The target was a single-stranded DNA binding protein with an Ssb-like OB fold, and the binder was a helical miniprotein of 90 residues.

Target sequence: MLSEVLSLAKINELKIGMRNVSLRAKIVELPEPRSVKTKLGYKTQVATATVEDESGKIKLTLWGKQMQKIGEGDTVEIRGGYLTEFRGELQLNVAREGEIKAIR

Starting binder: GEEEDEPLSPEELFKLLDQAEGEFEEEGIHIESVKNALAHLAEFNPEVFSARIVRSFLRRLRTEYGERLNRMSPEDIIELFDEFVEENLQ

Predicted complex (target, then binder):
């Protein structure tokens, strides 16, 4: 219940440099992962999702295992989120020690 | 030394990164993106990661970027690491 989780941040409060963010939001767009290929031949997959709460929308970057067990339309809870900039856009990330999980 | 040139296991990599994190944080530098980037790369390229390479990369990040690291995404870090390793593995 929202009143029970007043420590959750709202998307419109998020700013570059914030750390240890807890957030609940709906995945409103989760495109096909894109491949990142390095000169060393390393290939990985990353997806930039869009998540939404009552205050707005934000881009959420997910890597490899972070994408497992979640999908478009899921409501997710994030612990250990942090904010960065990529190509001029504010992005939410999940720290390695953090968690993202579907709560549907 | 010679031991620093041997590949790190994922556990050894994370231990090294966790040890380094304290020093960065004393300067107000947060390395969540570095940890995410290197963890992700290590899944597929463990032989690239020696203690020497990782410590040298961290030193470069600290000196060349400093607090700018707080705004950088893991994808930015992957690109920097790719360039760094190419320079040091040739």
């Amino acid at each position: 219940m929202l009143s029970e989780v007043l420590s959750l941040a709202k998307i419109n409060e998020l700013k570059i440099g914030m750390r240890n963010v807890s957030l609940r939001a709906k995945i409103v767009e989760l495109p096909e992962p894109r491949s990142v290929k390095t000169k060393l031949g390393y290939k990985t997959q990353v997806a930039t999702a869009t998540v939404e709460d009552e205050s707005g929308k934000i881009k959420l970057t997910l890597w490899g295992k972070q994408m497992q067990k979640i999908g478009e339309g899921d409501t997710v809870e994030i612990r250990g989120g942090y904010l960065t900039e990529f190509r001029g856009e504010l992005q939410l990330n999940v720290a390695r020690e953090g968690e993202i999980k579907a709560i549907r | 030394g010679e031991e620093e040139d041997e590949p790190l296991s994922p556990e050894e990599l994370f231990k090294l990164l966790d040890q380094a994190e304290g020093e960065f944080e004393e300067e107000g530098i947060h390395i969540e993106s570095v940890k995410n980037a290197l963890a992700h790369l290590a899944e597929f390229n463990p032989e690239v990661f020696s203690a020497r390479i990782v410590r040298s990369f961290l030193r470069r990040l600290r000196t060349e970027y400093g607090e700018r690291l707080n705004r950088m995404s893991p994808e930015d870090i992957i690109e920097l690491f790719d360039e760094f390793v190419e320079e040091n593995l040739q």

The site lay mostly on the target's strands, where the aromatic residues Y42, W63, Y82 and F86 were exposed, with charged loop residues such as R19, K39, R96 and E97 around them. All structures and binding effects here were computed rather than measured, and they may be mistaken.

The first variant was H30I. The binder's H30, in a loop, lay against the target's R19 and hydrogen-bonded to it. When H30I was put into the binder, predicted affinity fell. Isoleucine still touched R19, but the hydrogen bond was gone. A branched aliphatic side chain was probably a poorer partner than a ring for arginine's flat guanidinium group.

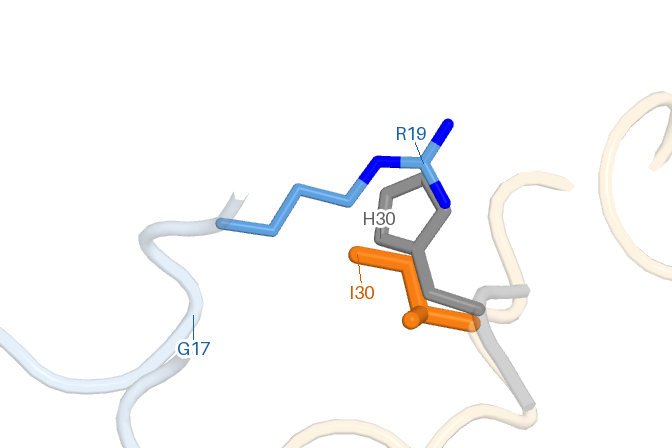
H30I beside the target's G17 and R19, with the old side chain in gray, the new one in orange and target residues in blue. Dashes in these pictures mark polar contacts in a single prediction; some don't hold up in repeat predictions, and the text doesn't count them.

Next came E25K/S73Y. The binder's E25, in helix 1, formed a salt bridge with the target's R19, while S73, in a loop, grazed the target's T84, E85 and F86. This variant looked like a far worse binder than the starting design in the model, which could not place it reliably. Charge repulsion at 25 or crowding at 73 could have been responsible.

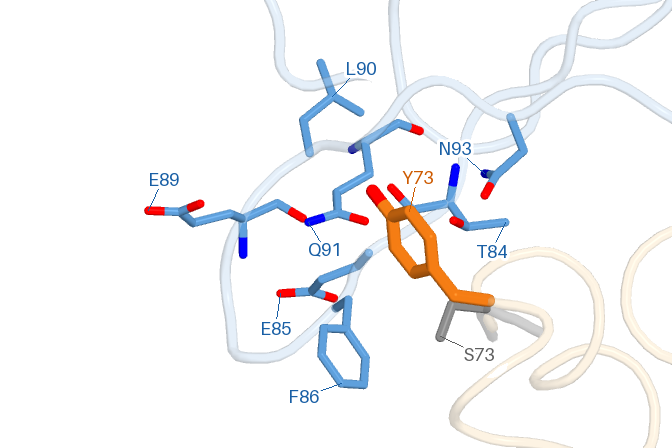
S73Y laid onto the earlier design's pose, near the target's T84, E85, F86 and Q91.

E32N/P74N changed two helices. The binder's E32, in helix 2, paired with the target's R19 and rested on Y82, while P74, in helix 5, sat against the target's W63. The prediction was a binder likely looser than the start. N32 lost the salt bridge, and the binder's S33 lost its hydrogen bonds to the target's Y82, although N74 gained one there. Either mutation could have carried the cost.

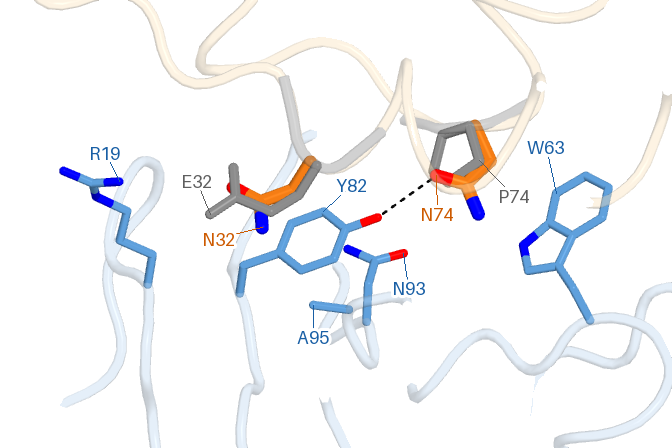
E32N/P74N among the target's R19, W63, Y82 and N93.

F44L altered a helix 2 residue that only brushed the target's K43 and T44. In terms of predicted binding, it was neither a gain nor a loss. Leucine settled against the target's T44, and the ring it replaced had apparently contributed little in this pose.

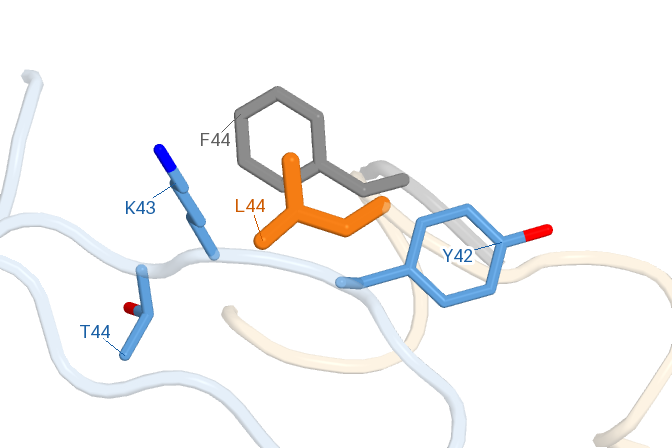
F44L next to the target's Y42, K43 and T44.

R71S shortened a helix 4 residue that touched the target's I16 and made a backbone-to-backbone hydrogen bond with the target's E85. With R71S in the binder, modelled affinity held. The I16 contact disappeared but the hydrogen bond remained, suggesting that the main chain mattered more here than the side chain.

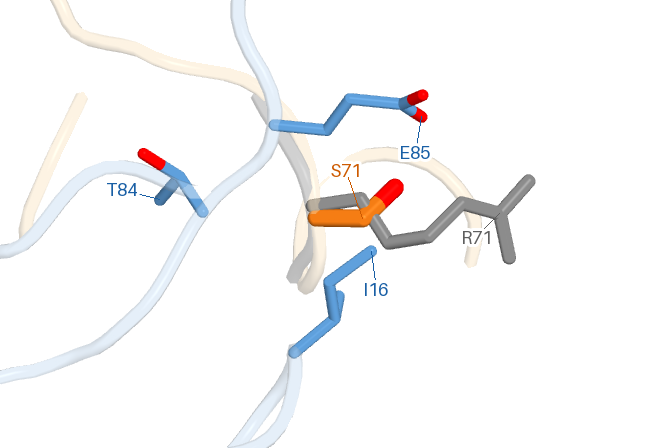
R71S near the target's I16, T84 and E85.

M72I changed the neighboring loop residue, which had only slight contact with the target's T84 and E85. The variant looked like a far worse binder in the prediction, and no dependable complex emerged. Such slight contacts did not explain this; perhaps a beta-branched residue distorted the binder's loop.

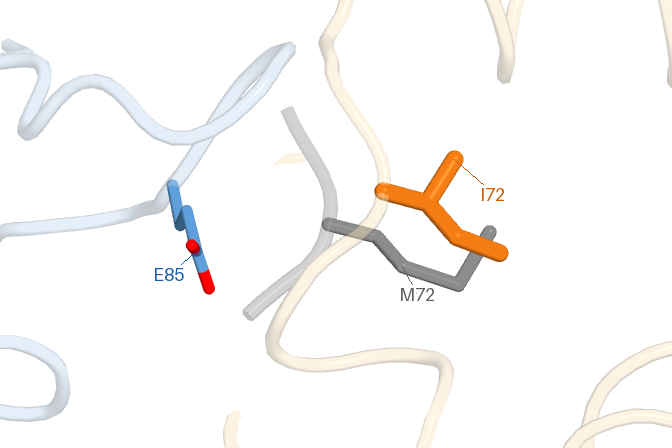
M72I beside the target's E85.

S73V replaced the serine that skimmed the target's T84, E85 and F86. The computed outcome was a binder likely much looser than the start, again without a trustworthy pose. Valine is only modestly larger than serine, so the loop may have had very little room here.

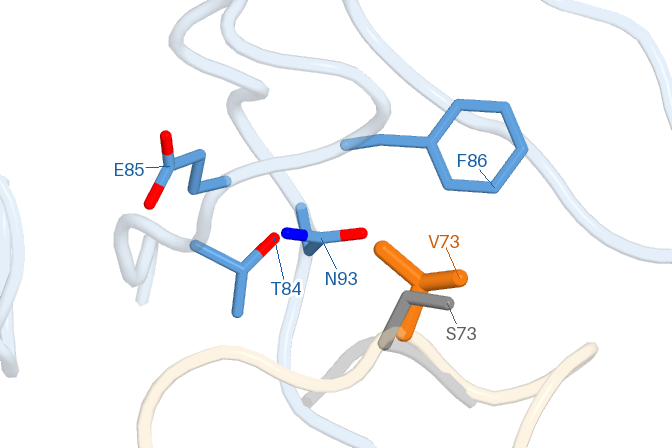
S73V near the target's T84, E85, F86 and N93.

E32T removed the glutamate that reached the target's R19 and Y82. For predicted binding, it was neither an advance nor a setback. Threonine gave up the salt bridge, kept Y82 and added contact with the target's A95. The bridge thus seemed dispensable, or the new packing made up for it.

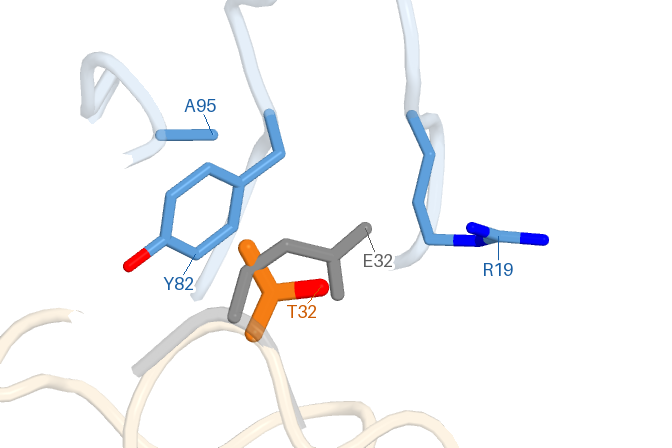
E32T among the target's R19, Y82 and A95.

P74M exchanged the proline lying against the target's W63. When it went into the binder, predicted affinity fell sharply. Methionine still touched W63, and the binder's D82 even gained hydrogen bonds to the target, so the contacts offered little explanation. Proline's compact, rigid ring may have helped shape the start of helix 5.

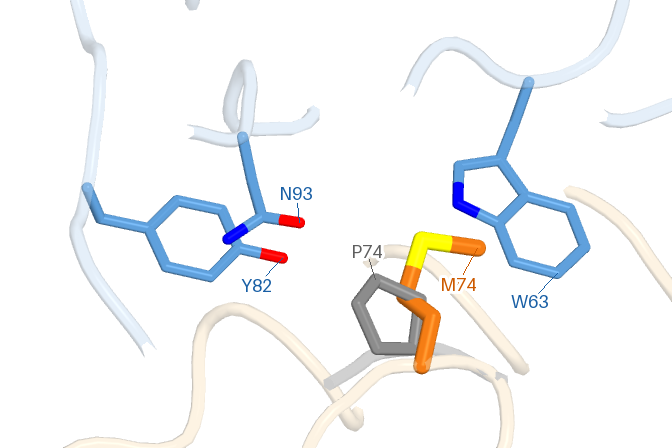
P74M beside the target's W63, Y82 and N93.

In N45M/I78L, the binder's loop residue N45 had been touching the target's Y42, and I78, in helix 5, the target's W63. The modelled variant looked neither better nor worse than the start. Both contacts survived, and M45 also reached the target's L40. These aromatic surfaces seemed to accept the new hydrophobic partners, though opposing effects could have cancelled.

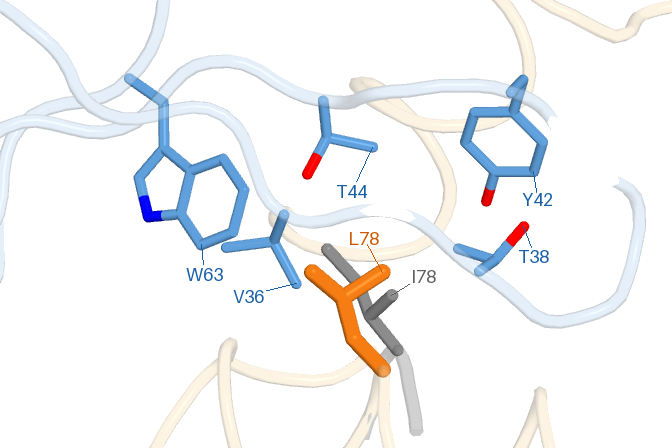
I78L near the target's T38, Y42, T44 and W63.

H30Y returned to the histidine that touched and hydrogen-bonded to the target's R19. The prediction was a binder likely much tighter than the start, and it became the best design so far. Tyrosine lay against R19 without the hydrogen bond, plausibly because a broad aromatic face suits a guanidinium group through stacking and cation–pi attraction. Farther away, the binder's F44 gained contact with the target's K43, and the binder's E75 hydrogen-bonded to the target's Q91.

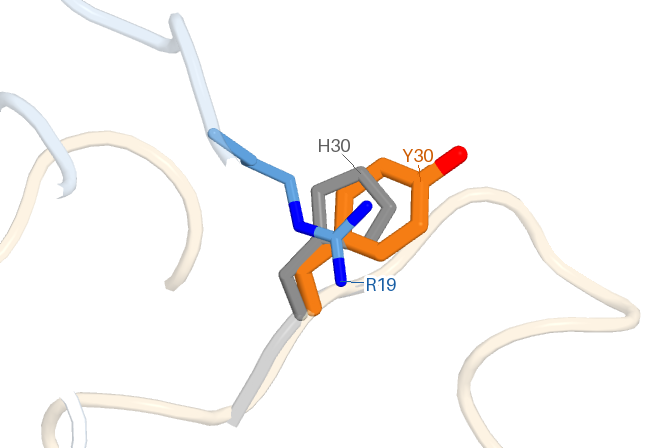
H30Y beside the target's R19.

S73F was made in this new background, where the serine rested against the target's F86. In terms of predicted binding, it was a large step backward, with no reliable placement on the target. As with tyrosine and valine, the side chain was probably too bulky.

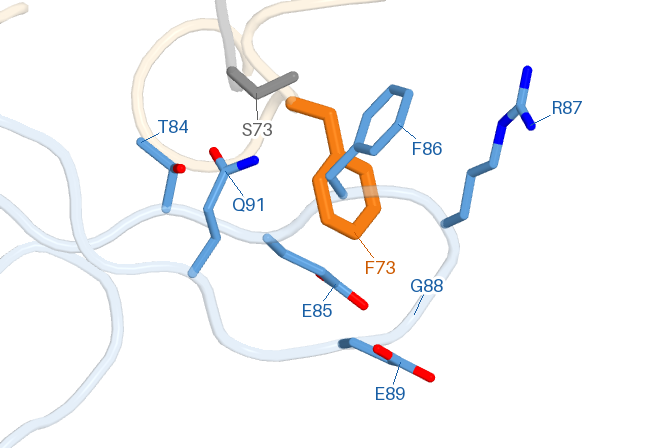
S73F laid onto the earlier design's pose, near the target's T84, E85, F86 and Q91.

E32D/V48I shortened the acid contacting the target's R19 and Y82 and enlarged a loop valine touching the target's Y42. With both in the binder, predicted affinity rose, and the pair was carried forward. D32 kept the salt bridge and the Y82 contact, despite lying near the target's like-charged E97, and I48 stayed on Y42. The binder's H40 also gained contact with the target's T44 and a hydrogen bond to the backbone of Q45. Helix 2 may have seated more closely, but neither mutation could be credited alone.

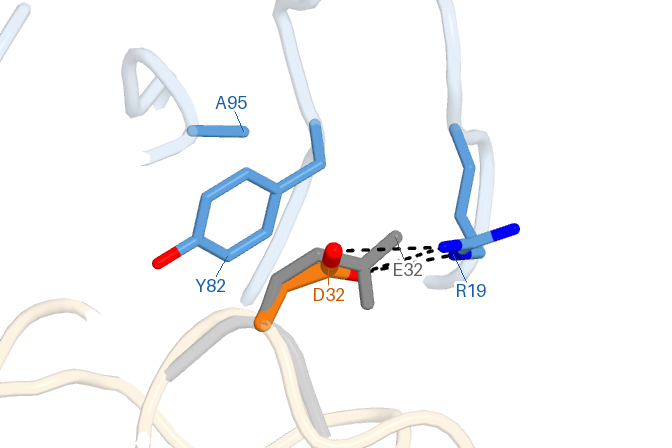
E32D among the target's R19, Y82 and A95.

F44L was then tried again, now that the phenylalanine lay against the target's K43, Q45 and G64. The variant looked like a worse binder than the best design so far in the model. Leucine touched only the target's T44, while the binder's H40 lost its hold on the target's Q45. A mutation that had been harmless earlier was now costly, presumably because the ring had acquired contacts to lose.

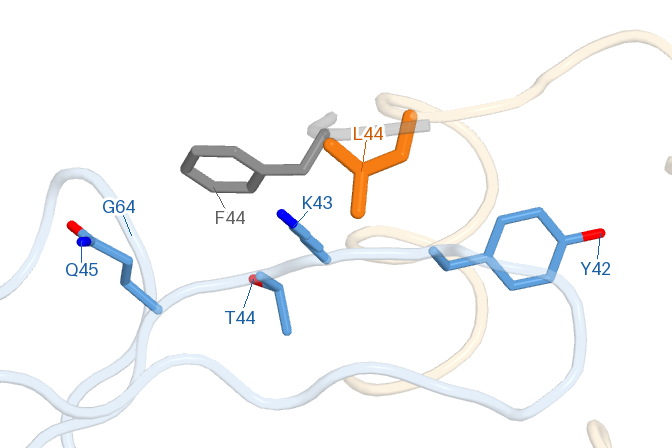
F44L near the target's K43, T44, Q45 and G64.

F44L/S73T made the same exchange at the target's K43, Q45 and G64, and also replaced the serine beside the target's F86. The computed result was a binder likely much looser than the best design so far. L44 again met only T44, and T73 left F86 and merely grazed the target's T84 and Q91. Since F44L alone had cost less, threonine probably added to the damage, consistent with a cramped position.

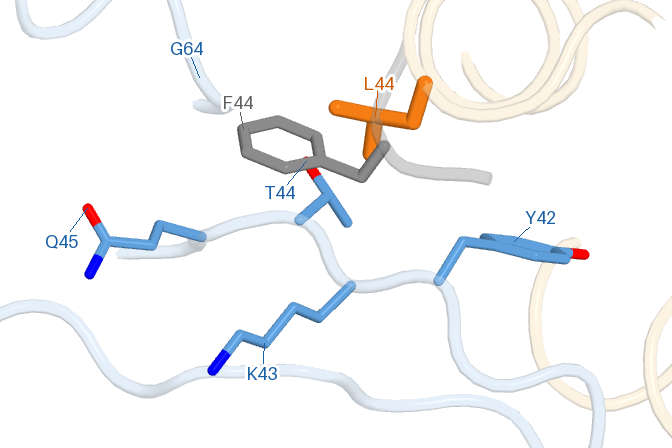
F44L, from the double mutant, near the target's K43, T44, Q45 and G64.

F14L/Y30L replaced two aromatic residues that lay on target arginines, F14 of helix 1 on R96 and Y30 on R19. For predicted binding, this was a major step backward. Both leucines kept their partners, and new salt bridges from the binder's E21 and E25 to the target's R19 did not rescue the design. The loss fitted a preference for rings against arginine, though it could not be divided between the positions.

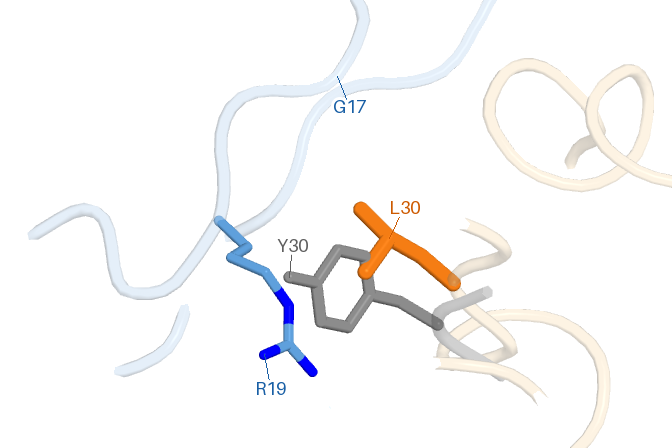
Y30L beside the target's G17 and R19.

Y30I/K35R changed the tyrosine on the target's R19 and a helix 2 lysine paired with the target's E97. When the two were introduced, modelled affinity dropped. I30 still touched R19, and R35 kept the salt bridge but came close to the target's positive R96. Losing the ring was a likely cause, given the earlier H30I result, and repulsion may have contributed.

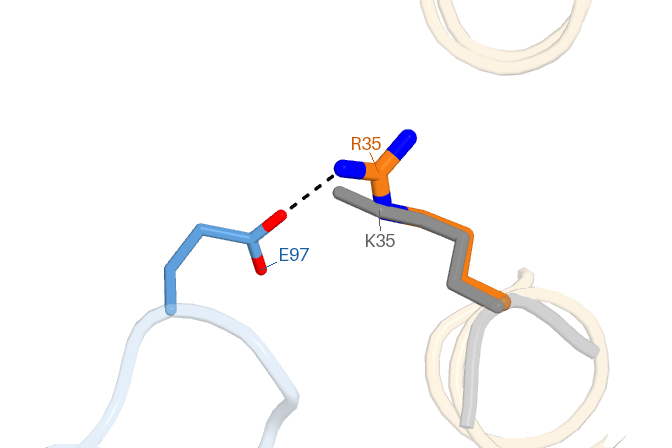
K35R beside the target's E97.

N36T/S73A came next. The binder's N36, in helix 2, touched the target's A95 and hydrogen-bonded to Y82 and to the backbone of V94 and R96, while S73 rested on the target's F86. The variant looked like a better binder in the prediction and became the best design so far. T36 gave up the backbone bonds, kept the one to Y82 and reached the target's W63. A73 stayed on F86, and the binder's P74 gained contact with the target's N93. Smaller, less polar side chains may have fitted these aromatics better, though the mutations were not separated.

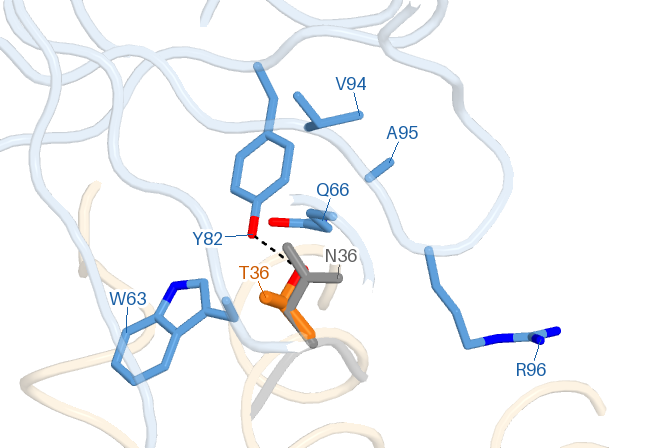
N36T among the target's W63, Y82, V94 and R96.

In D32W/E75K, the aspartate had been contacting the target's R19 and Y82, while E75, in helix 5, touched the target's W63 and F86 and hydrogen-bonded to Q91. The prediction was a binder likely looser than the best design so far. W32 spread over the target's R19, N20, Y82 and A95 without the salt bridge, K75 lost the Q91 bond, and the binder's T36 came off W63. Tryptophan's bulk may have displaced helix 2, or the charge reversal may have been at fault.

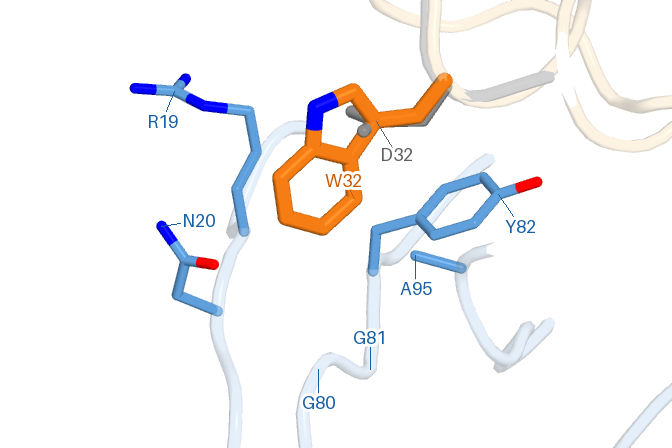
D32W among the target's R19, N20, Y82 and A95.

The best design overall therefore carried H30Y, E32D, N36T, V48I and S73A. It was predicted to bind far better than the start, with a confidently modelled interface.

Final binder: GEEEDEPLSPEELFKLLDQAEGEFEEEGIYIDSVKTALAHLAEFNPEIFSARIVRSFLRRLRTEYGERLNRMAPEDIIELFDEFVEENLQ

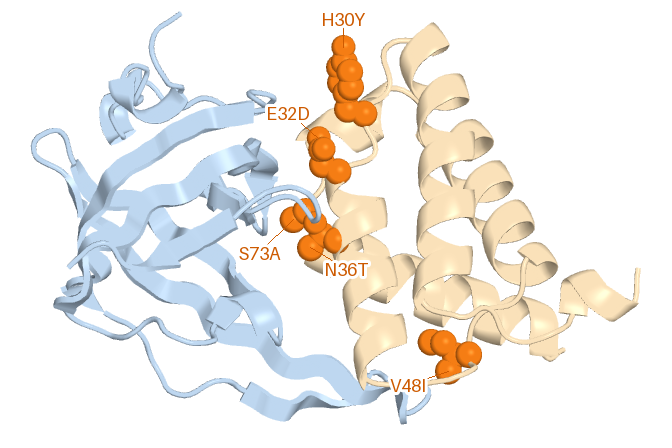
The whole final complex, with the target in pale blue, the binder in pale orange and the side chains that differ from the start as orange spheres.

The predictions favored, most clearly, an aromatic side chain at binder position 30 against the target's R19, with tyrosine the best of those tried. They also favored phenylalanine at 44 once it lay along the target's K43, Q45 and G64, a very small residue at 73 beside the target's F86, and keeping M72 and P74. Aspartate at 32, threonine at 36 and isoleucine at 48 suited the target's R19, Y82, W63 and Y42, although each was supported only as part of a pair.

In the final model, the binder's T36, H40, P74, E75 and I78 surrounded the target's W63. Toward the edges, the binder's F14 lay on the target's R96, and its K35 and E86 paired with the target's E97 and K39, respectively. Position 71 seemed to need mainly its backbone. What the predictions discouraged was an aliphatic residue at 30, beta-branching at 72, anything bulkier than serine at 73, and trading the proline at 74 for a long, flexible side chain.